# Mutating a minibinder against an HxlR family regulator

The target was an HxlR family transcriptional regulator from Actinomycetes.

Target sequence: MDGSKIPDTSCSIHRTLGVLGERWTFLILREALGGATRFAEFRDALDVAPNLLTDRLNTLVEYGVMTREPYQEPGRRQRFSYHLTPAGRELQIVLGALLQWGDKWLPRPDGPSVLLRSDSDAPLHVAFLDPEGQEIAPEEVNAIRTAAYGL

Starting binder sequence: RSEEEYLAQLRDNELSVLGDLFEGKIDPDNPQDRAVFAAAVRAILAEIAGDRQLARAFLAGVLEEYPDYLSEEAREEFREARRRL

This is the structural model for those sequences.
């Protein structure tokens, strides 16, 4: 990509925010992971200005998070639906981390409204894993510079 | 993308809201159903009124694609609204 929304920085978090750091984007992804594909579904689920919603969806398509697919009812204007790519589906764990943090630090009196469960109904949480699959406590995580740092 | 393509995309997204809500779900020969459709057009128009090009393109699209969902009074109302934009 030529990087029109991606800042010229070595920081992958900063570069990711070029695509995902705009208002409403994670809520659109939440709806898409829940099965929404049509503009009206996103619009009804989110109280967001229509032009803003269009702009957010276009960004997600441009950067390969979603695809925009034509469909047409007989005798009607062509319309489009929006579908997560494999890259877009990988953002599910990012939403899981946001949910987990929000439940802990921004709790509601009635408790969590959404629980993350496996197919076998086991409780799930988001964590760092080492190469052997062992959970590593956050205070034991280290960020190490590479030769690419600051380039 | 061109400004014309972007405007068409915005217009088509707004028209798709009407399509998803009403196509195959109301009777266009029923005056009450036509009134509900016209009310939805007015609601969308109010949300996008700050973008005059989009509002004009949206109304043109409504009149072109859904004339049978509108009473003659509503069609004239929307023609006039478009002319004022």
């Amino acid at each position: 990509m030529d990087g029109s929304k991606i800042p010229d920085t070595s920081c992958s978090i900063h570069r990711t925010l070029g695509v995902l750091g705009e208002r409403w984007t994670f809520l659109i992804l939440r709806e898409a992971l829940g099965g929404a594909t049509r503009f009206a579904e996103f619009r009804d689920a989110l109280d967001v200005a229509p032009n803003l919603l269009t702009d957010r969806l276009n960004t997600l398509v441009e950067y390969g998070v979603m695809t925009r697919e034509p469909y047409q009812e007989p005798g009607r204007r062509q319309r489009f639906s929006y579908h997560l790519t494999p890259a877009g589906r990988e953002l599910q764990i990012v939403l899981g981390a946001l949910l987990q943090w929000g439940d802990k630090w921004l709790p509601r009196p009635d408790g969590p409204s959404v629980l993350l469960r496996s197919d076998s109904d086991a409780p799930l949480h988001v964590a760092f894993l080492d190469p052997e699959g062992q959970e590593i406590a956050p205070e034991e995580v280290n960020a190490i510079r590479t030769a690419a740092y600051g380039l | 993308r061109s400004e014309e393509e972007y405007l068409a995309q915005l217009r088509d997204n707004e028209l798709s809201v009407l399509g998803d809500l009403f196509e195959g779900k109301i009777d266009p020969d029923n005056p009450q159903d036509r009134a509900v459709f016209a009310a939805a057009v007015r609601a969308i128009l109010a949300e996008i009124a700050g973008d005059r090009q989009l509002a004009r393109a949206f109304l043109a699209g409504v009149l072109e694609e859904y004339p049978d969902y509108l009473s003659e009074e509503a069609r004239e109302e929307f023609r006039e609204a478009r002319r004022r934009l």

All structures and binding effects described here were predicted by computer, and none was measured in an experiment.

## S to Y at position 16

Changing S to Y at position 16, in the binder's first helix, made predicted binding weaker. The small serine had only grazed target F39 and R79, and with tyrosine the binder could not be placed reliably on the target. A bulky ring may have been hard to accommodate there. The starting design remained the parent, the best design so far and the basis for the next variant.

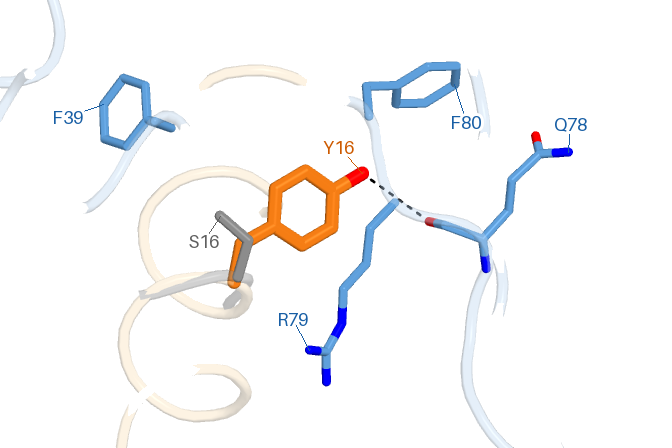
S to Y at position 16 with target F39, Q78, R79 and F80, showing the old side chain in gray, the new one in orange and target residues in blue. Only one of the repeated predictions is pictured each time, with dashes for its possible hydrogen bonds; the description keeps to bonds found in a majority of the models.

## E to Y at position 14

Predicted binding was also weaker with E to Y at position 14. In the parent, this first-helix glutamate formed a salt bridge with target R43 and rested against target P50. The variant gave no trustworthy bound structure, so the lost charge could not be separated from a possibly poor fit of the large ring. The mutation was dropped.

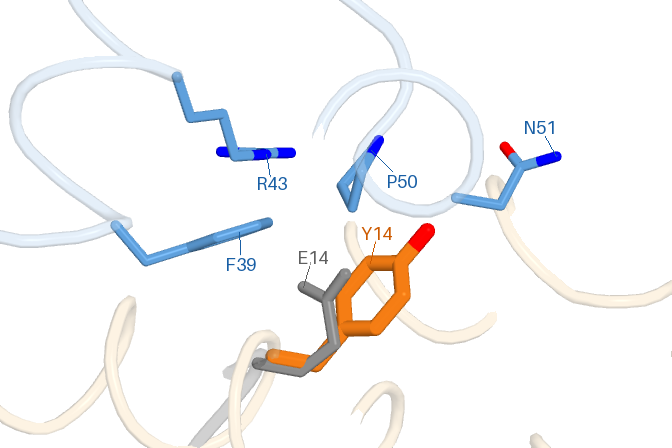
E to Y at position 14, with target F39, R43, P50 and N51.

## R to Q at position 11

The mutation R to Q at position 11 left predicted binding about the same. Binder R11, on the first helix, sat near target R77, another positive residue, whereas glutamine made no lasting contact. Removing a like charge can help, but this repulsion apparently cost little, and the parent was retained.

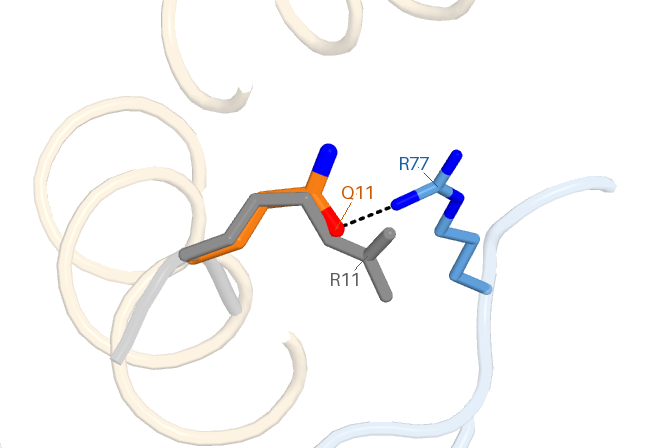
R to Q at position 11, with target R77.

## I to V at position 48

In the second helix, I to V at position 48 made no real difference to predicted binding. Isoleucine only brushed target P50, and the slightly shorter valine did likewise. So light a contact probably left little to gain or lose. The binder kept I48.

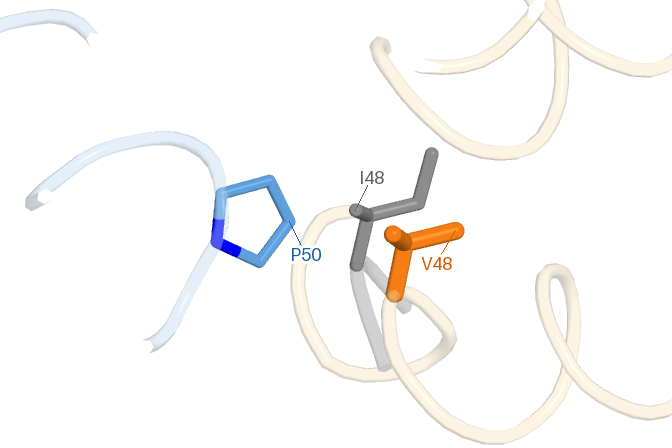
I to V at position 48, with target P50.

## E to V at position 65

Predicted binding held steady after E to V at position 65, in the third helix. The glutamate had packed against target R77, formed a salt bridge with it and hydrogen-bonded to its backbone, while its own backbone bonded to target R76. Valine kept only the packing, and neighboring binder Y66 also lost its contacts with target R76 and R79.

These interactions may have been worth less than they appeared, since polar groups near a surface can interact with water instead. The mutation was not carried forward.

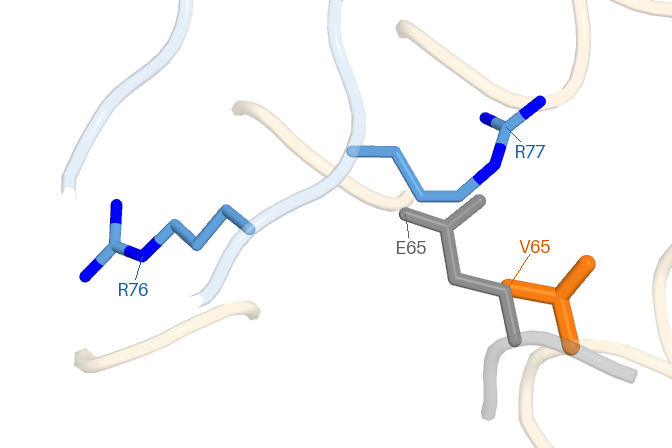
E to V at position 65, with target R76 and R77.

## S to D at position 16

With S to D at position 16, predicted binding became stronger. Where serine had hardly reached the target, aspartate formed salt bridges with target R77 and R79 and packed against R79. Elsewhere, binder R11 no longer sat close to target R77, and binder Y66 lost its hydrogen bond to target R79.

Set beside the tyrosine result, this suggested that the arginine-rich patch suited a compact, negatively charged side chain. The variant became the new parent.

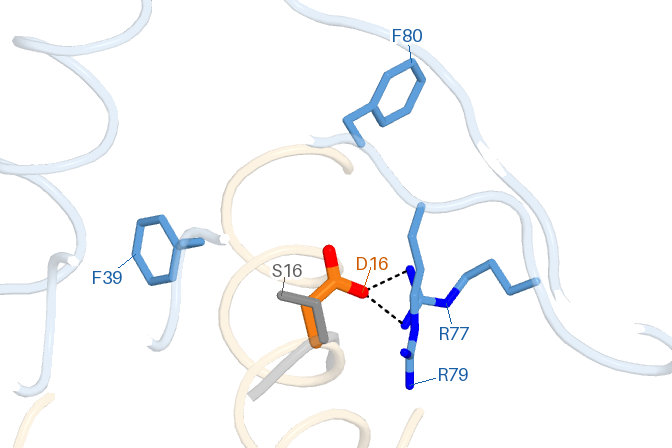
S to D at position 16, with target F39, R77, R79 and F80.

## L to V at position 10

Swapping L to V at position 10 left predicted binding essentially unchanged. On the first helix, leucine lay against target N51 and T54, and valine touched these as well as P50. Other contacts appeared too: binder Y6 hydrogen-bonded to the backbone of target N51, binder E14 packed against target R43, and binder I48 against target P50. The extra contacts did not add up to a better design, so the parent stayed.

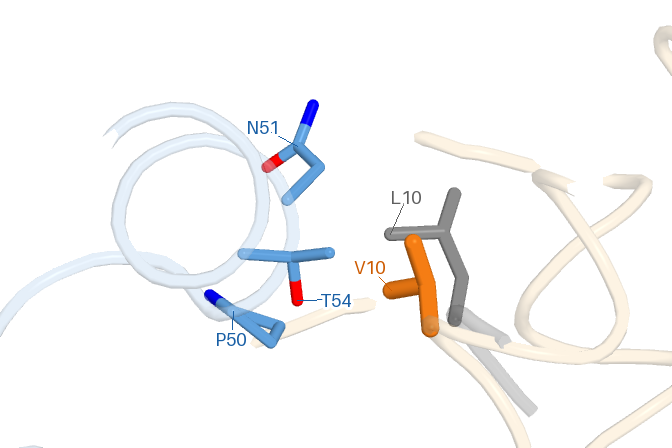
L to V at position 10, with target P50, N51 and T54.

## D to H at position 20

The variant with D to H at position 20 had much weaker predicted binding. Near the end of the first helix, the parent's aspartate formed salt bridges with target R38 and R79 and leaned on target A40. Histidine preserved only the A40 contact. Binder Q9 gained packing against target R68, while binder E23 came close to the similarly charged target E73.

Histidine is larger and mostly neutral, so losing the negative charge between the arginines was the likely cause. The aspartate was kept.

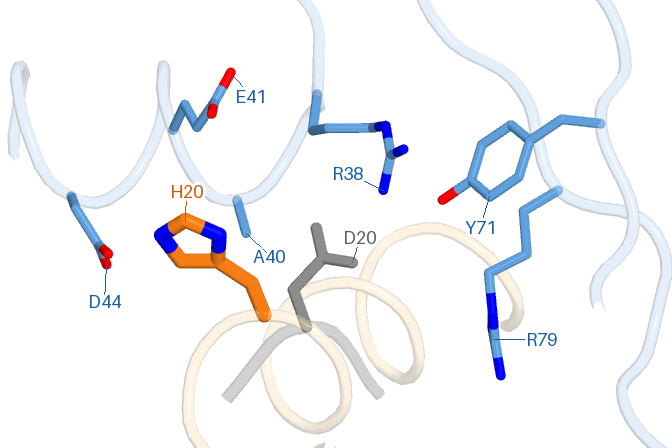
D to H at position 20, with target R38, A40, E41, D44, Y71 and R79.

## I to V at position 26

Little happened to predicted binding with I to V at position 26. Neither residue at this binder loop position made a persistent contact with the target, and the conservative change was not adopted.

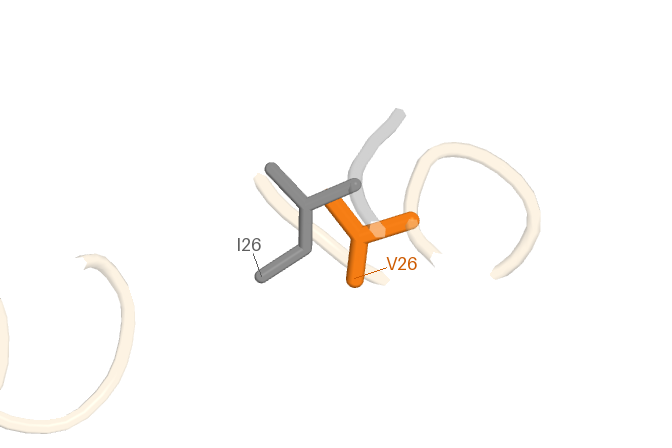
I to V at position 26, with no target residue near enough to be drawn.

## Q to I at position 9, D to H at position 20 and Y to H at position 66

Combining Q to I at position 9, D to H at position 20 and Y to H at position 66 made predicted binding far weaker. In the parent, Q9 packed against target T54 and hydrogen-bonded to target N58. Binder D20 paired with target R38 and R79, and the binder's loop residue Y66 skimmed target R76.

No dependable complex emerged for the variant. The histidine at position 20 was a plausible culprit, having been very costly alone, but the other mutations could have contributed. All three were discarded.

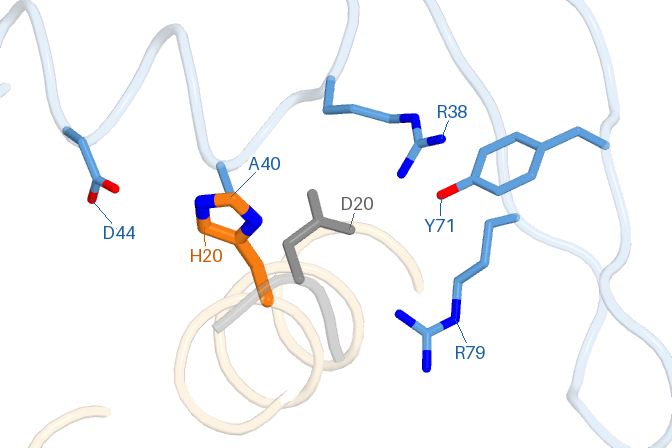
D to H at position 20, with target R38, A40, D44, Y71 and R79.

## Y to E at position 66

Predicted binding was much weaker after Y to E at position 66. The tyrosine had made only glancing contact with target R76, and the variant's position on the target was uncertain, so the contacts did not explain so large a loss. The ring perhaps supported the binder's own structure. Adding an acid near target arginines was evidently not enough, and Y66 stayed.

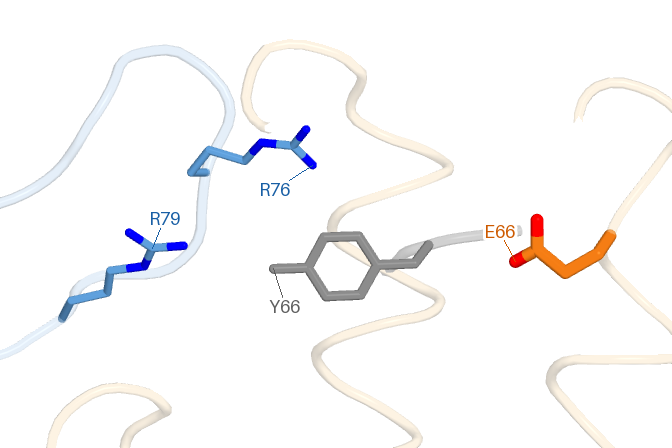
Y to E at position 66, with the variant overlaid on the parent's pose beside target R76 and R79.

## E to R at position 65

Reversing a charge, with E to R at position 65, gave weaker predicted binding. The parent's salt bridge to target R77 was replaced by an arginine packed against that same positive residue, and binder L15 lost its packing there too. Because neutral valine had been tolerated at this position, the new repulsion seemed a likelier cause than the missing salt bridge. The parent was unchanged.

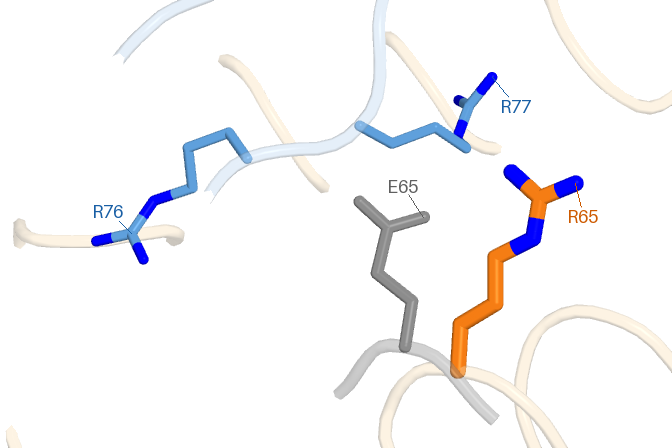
E to R at position 65, with target R76 and R77.

## S to T at position 2

The mutation S to T at position 2 produced stronger predicted binding. This residue lay in the loop at the binder's N terminus, where neither serine nor threonine consistently touched the target. The contacts offered no explanation for the gain. The variant became the parent, now carrying T2 and D16.

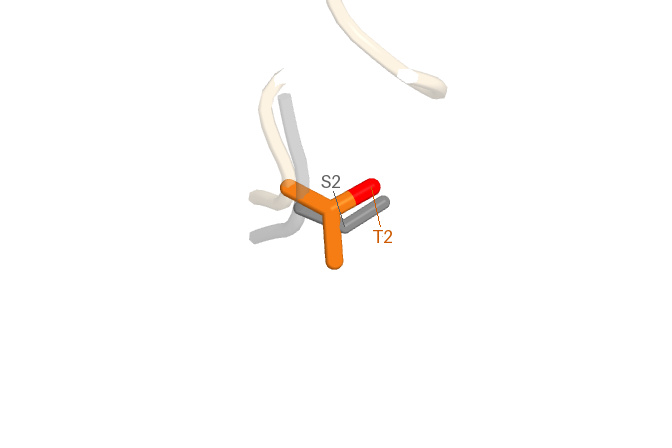
S to T at position 2, with no target residue close enough to show.

## L to V at position 10, E to L at position 14 and L to E at position 21

Together, L to V at position 10, E to L at position 14 and L to E at position 21 made predicted binding stronger. All three lay in the first helix. Binder V10 again added target P50 to its contacts with target N51 and T54. Binder L14 gave up the salt bridge to target R43 but stayed against P50, while position 21 had no stable target contact before or after.

Elsewhere, binder Q9 gained packing against target R68, binder N13 hydrogen-bonded to target Y82, and binder D16 bonded to the backbone of target F80. Binder Y6 lost its contacts with target D55, and binder D12 its packing against target R77.

Valine and leucine may have given the proline ring a suitable nonpolar surface, but no single mutation could be credited, and V10 alone had been neutral in an earlier parent. Since the charge at position 14 proved dispensable here, the earlier tyrosine may have suffered from its size or shape. All three mutations passed into the new parent.

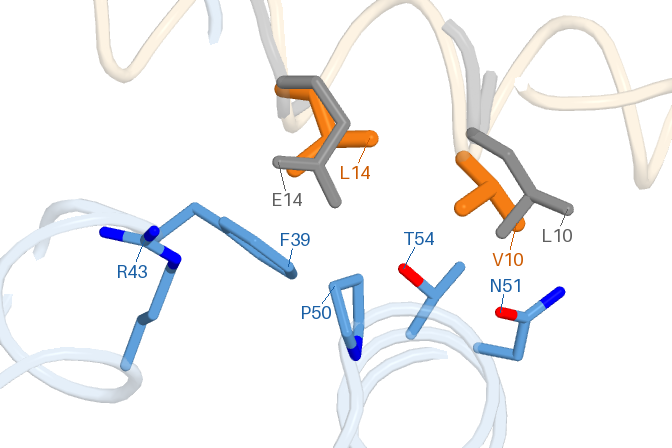
L to V at position 10 and E to L at position 14, with target F39, R43, P50, N51 and T54.

## A to R at position 43

Predicted binding barely moved with A to R at position 43 of the binder. Neither side chain at this second-helix site engaged the target steadily. Binder Y69 gained a hydrogen bond and packing with target R76, while binder E23 lost its salt bridge to that residue, possibly an even trade. The alanine was retained.

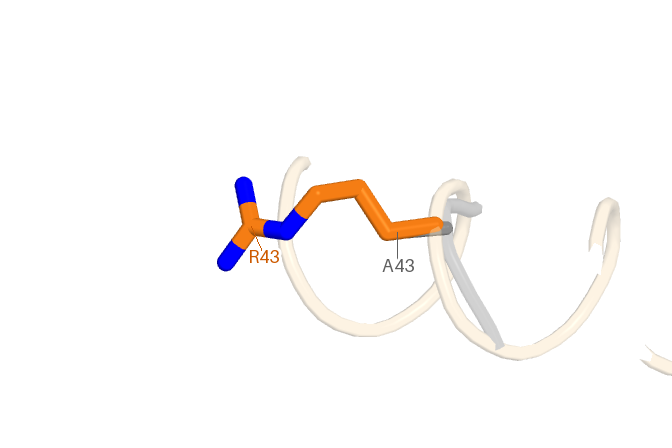
A to R at binder position 43, with no target residue within drawing distance.

## D to F at position 16, E to Y at position 23 and E to A at position 65

The variant carrying D to F at position 16, E to Y at position 23 and E to A at position 65 showed far weaker predicted binding. In the parent, D16 formed a salt bridge with target R77 and contacted target R79 and F80. Binder E23, in a loop, paired with target R76 and R79, and binder E65 rested against target R77.

The variant had no reliable bound arrangement. Stripping acids from the surface facing these arginines probably hurt, and the ring at position 16 echoed the earlier tyrosine, but the individual effects could not be separated. None of the mutations was kept.

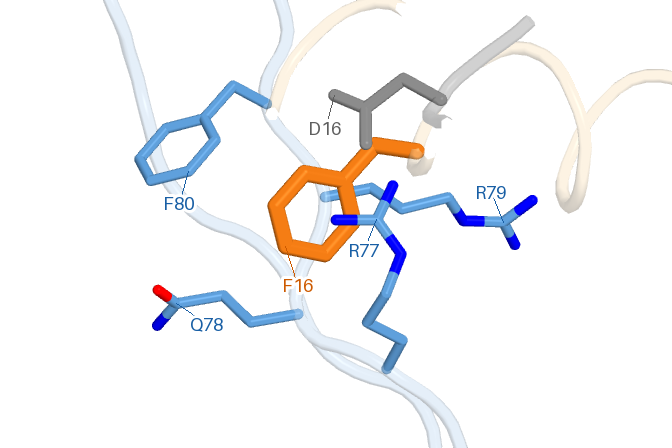
D to F at position 16, with the variant overlaid on the parent's pose beside target R77, Q78, R79 and F80.

## The final design

The best design overall carried S to T at position 2, L to V at position 10, E to L at position 14, S to D at position 16 and L to E at position 21. Its predicted binding was much stronger than the starting design's, and its interface was modelled with confidence.

Final binder sequence: RTEEEYLAQVRDNLLDVLGDEFEGKIDPDNPQDRAVFAAAVRAILAEIAGDRQLARAFLAGVLEEYPDYLSEEAREEFREARRRL

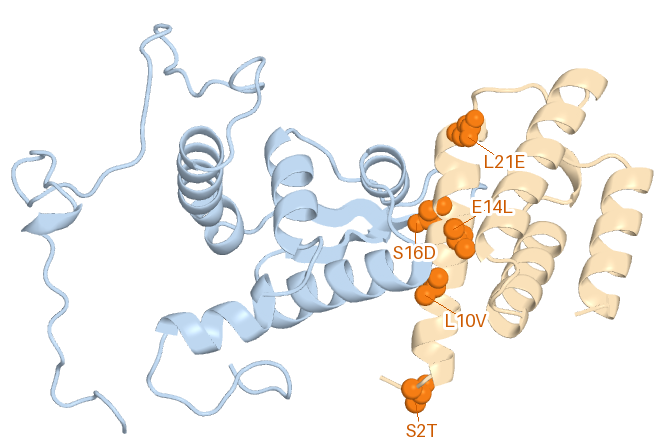
The whole final complex, with the target in pale blue, the binder in pale orange and side chains that differ from the start as orange spheres.

## What this target wants from a binder

The predictions favored acidic side chains facing target R38, R76, R77 and R79. The clearest evidence was for aspartate at binder positions 16 and 20. In the final complex, D16 paired with target R77, and D20 with target R38 and R79. Binder E23 extended this network and binder E47 paired with target R43, though neither was tested alone.

The first helix carried most of the remaining interface. Moderately sized nonpolar residues appeared to suit it, with V10 and L14 against target P50 and V17 against target F39 and A40. Polar binder Q9 hydrogen-bonded to target N58, and binder N13 to target T54 and Y82. These preferences rested mainly on modelled contacts and combined mutations. Away from the interface, threonine was favored at position 2 for reasons that remained unclear.

The predictions argued against tyrosine at binder positions 14 and 16, histidine in place of D20, and a positive charge at position 65, where a neutral residue was tolerated. They also favored keeping binder Y66 over an acid, despite how little it touched the target.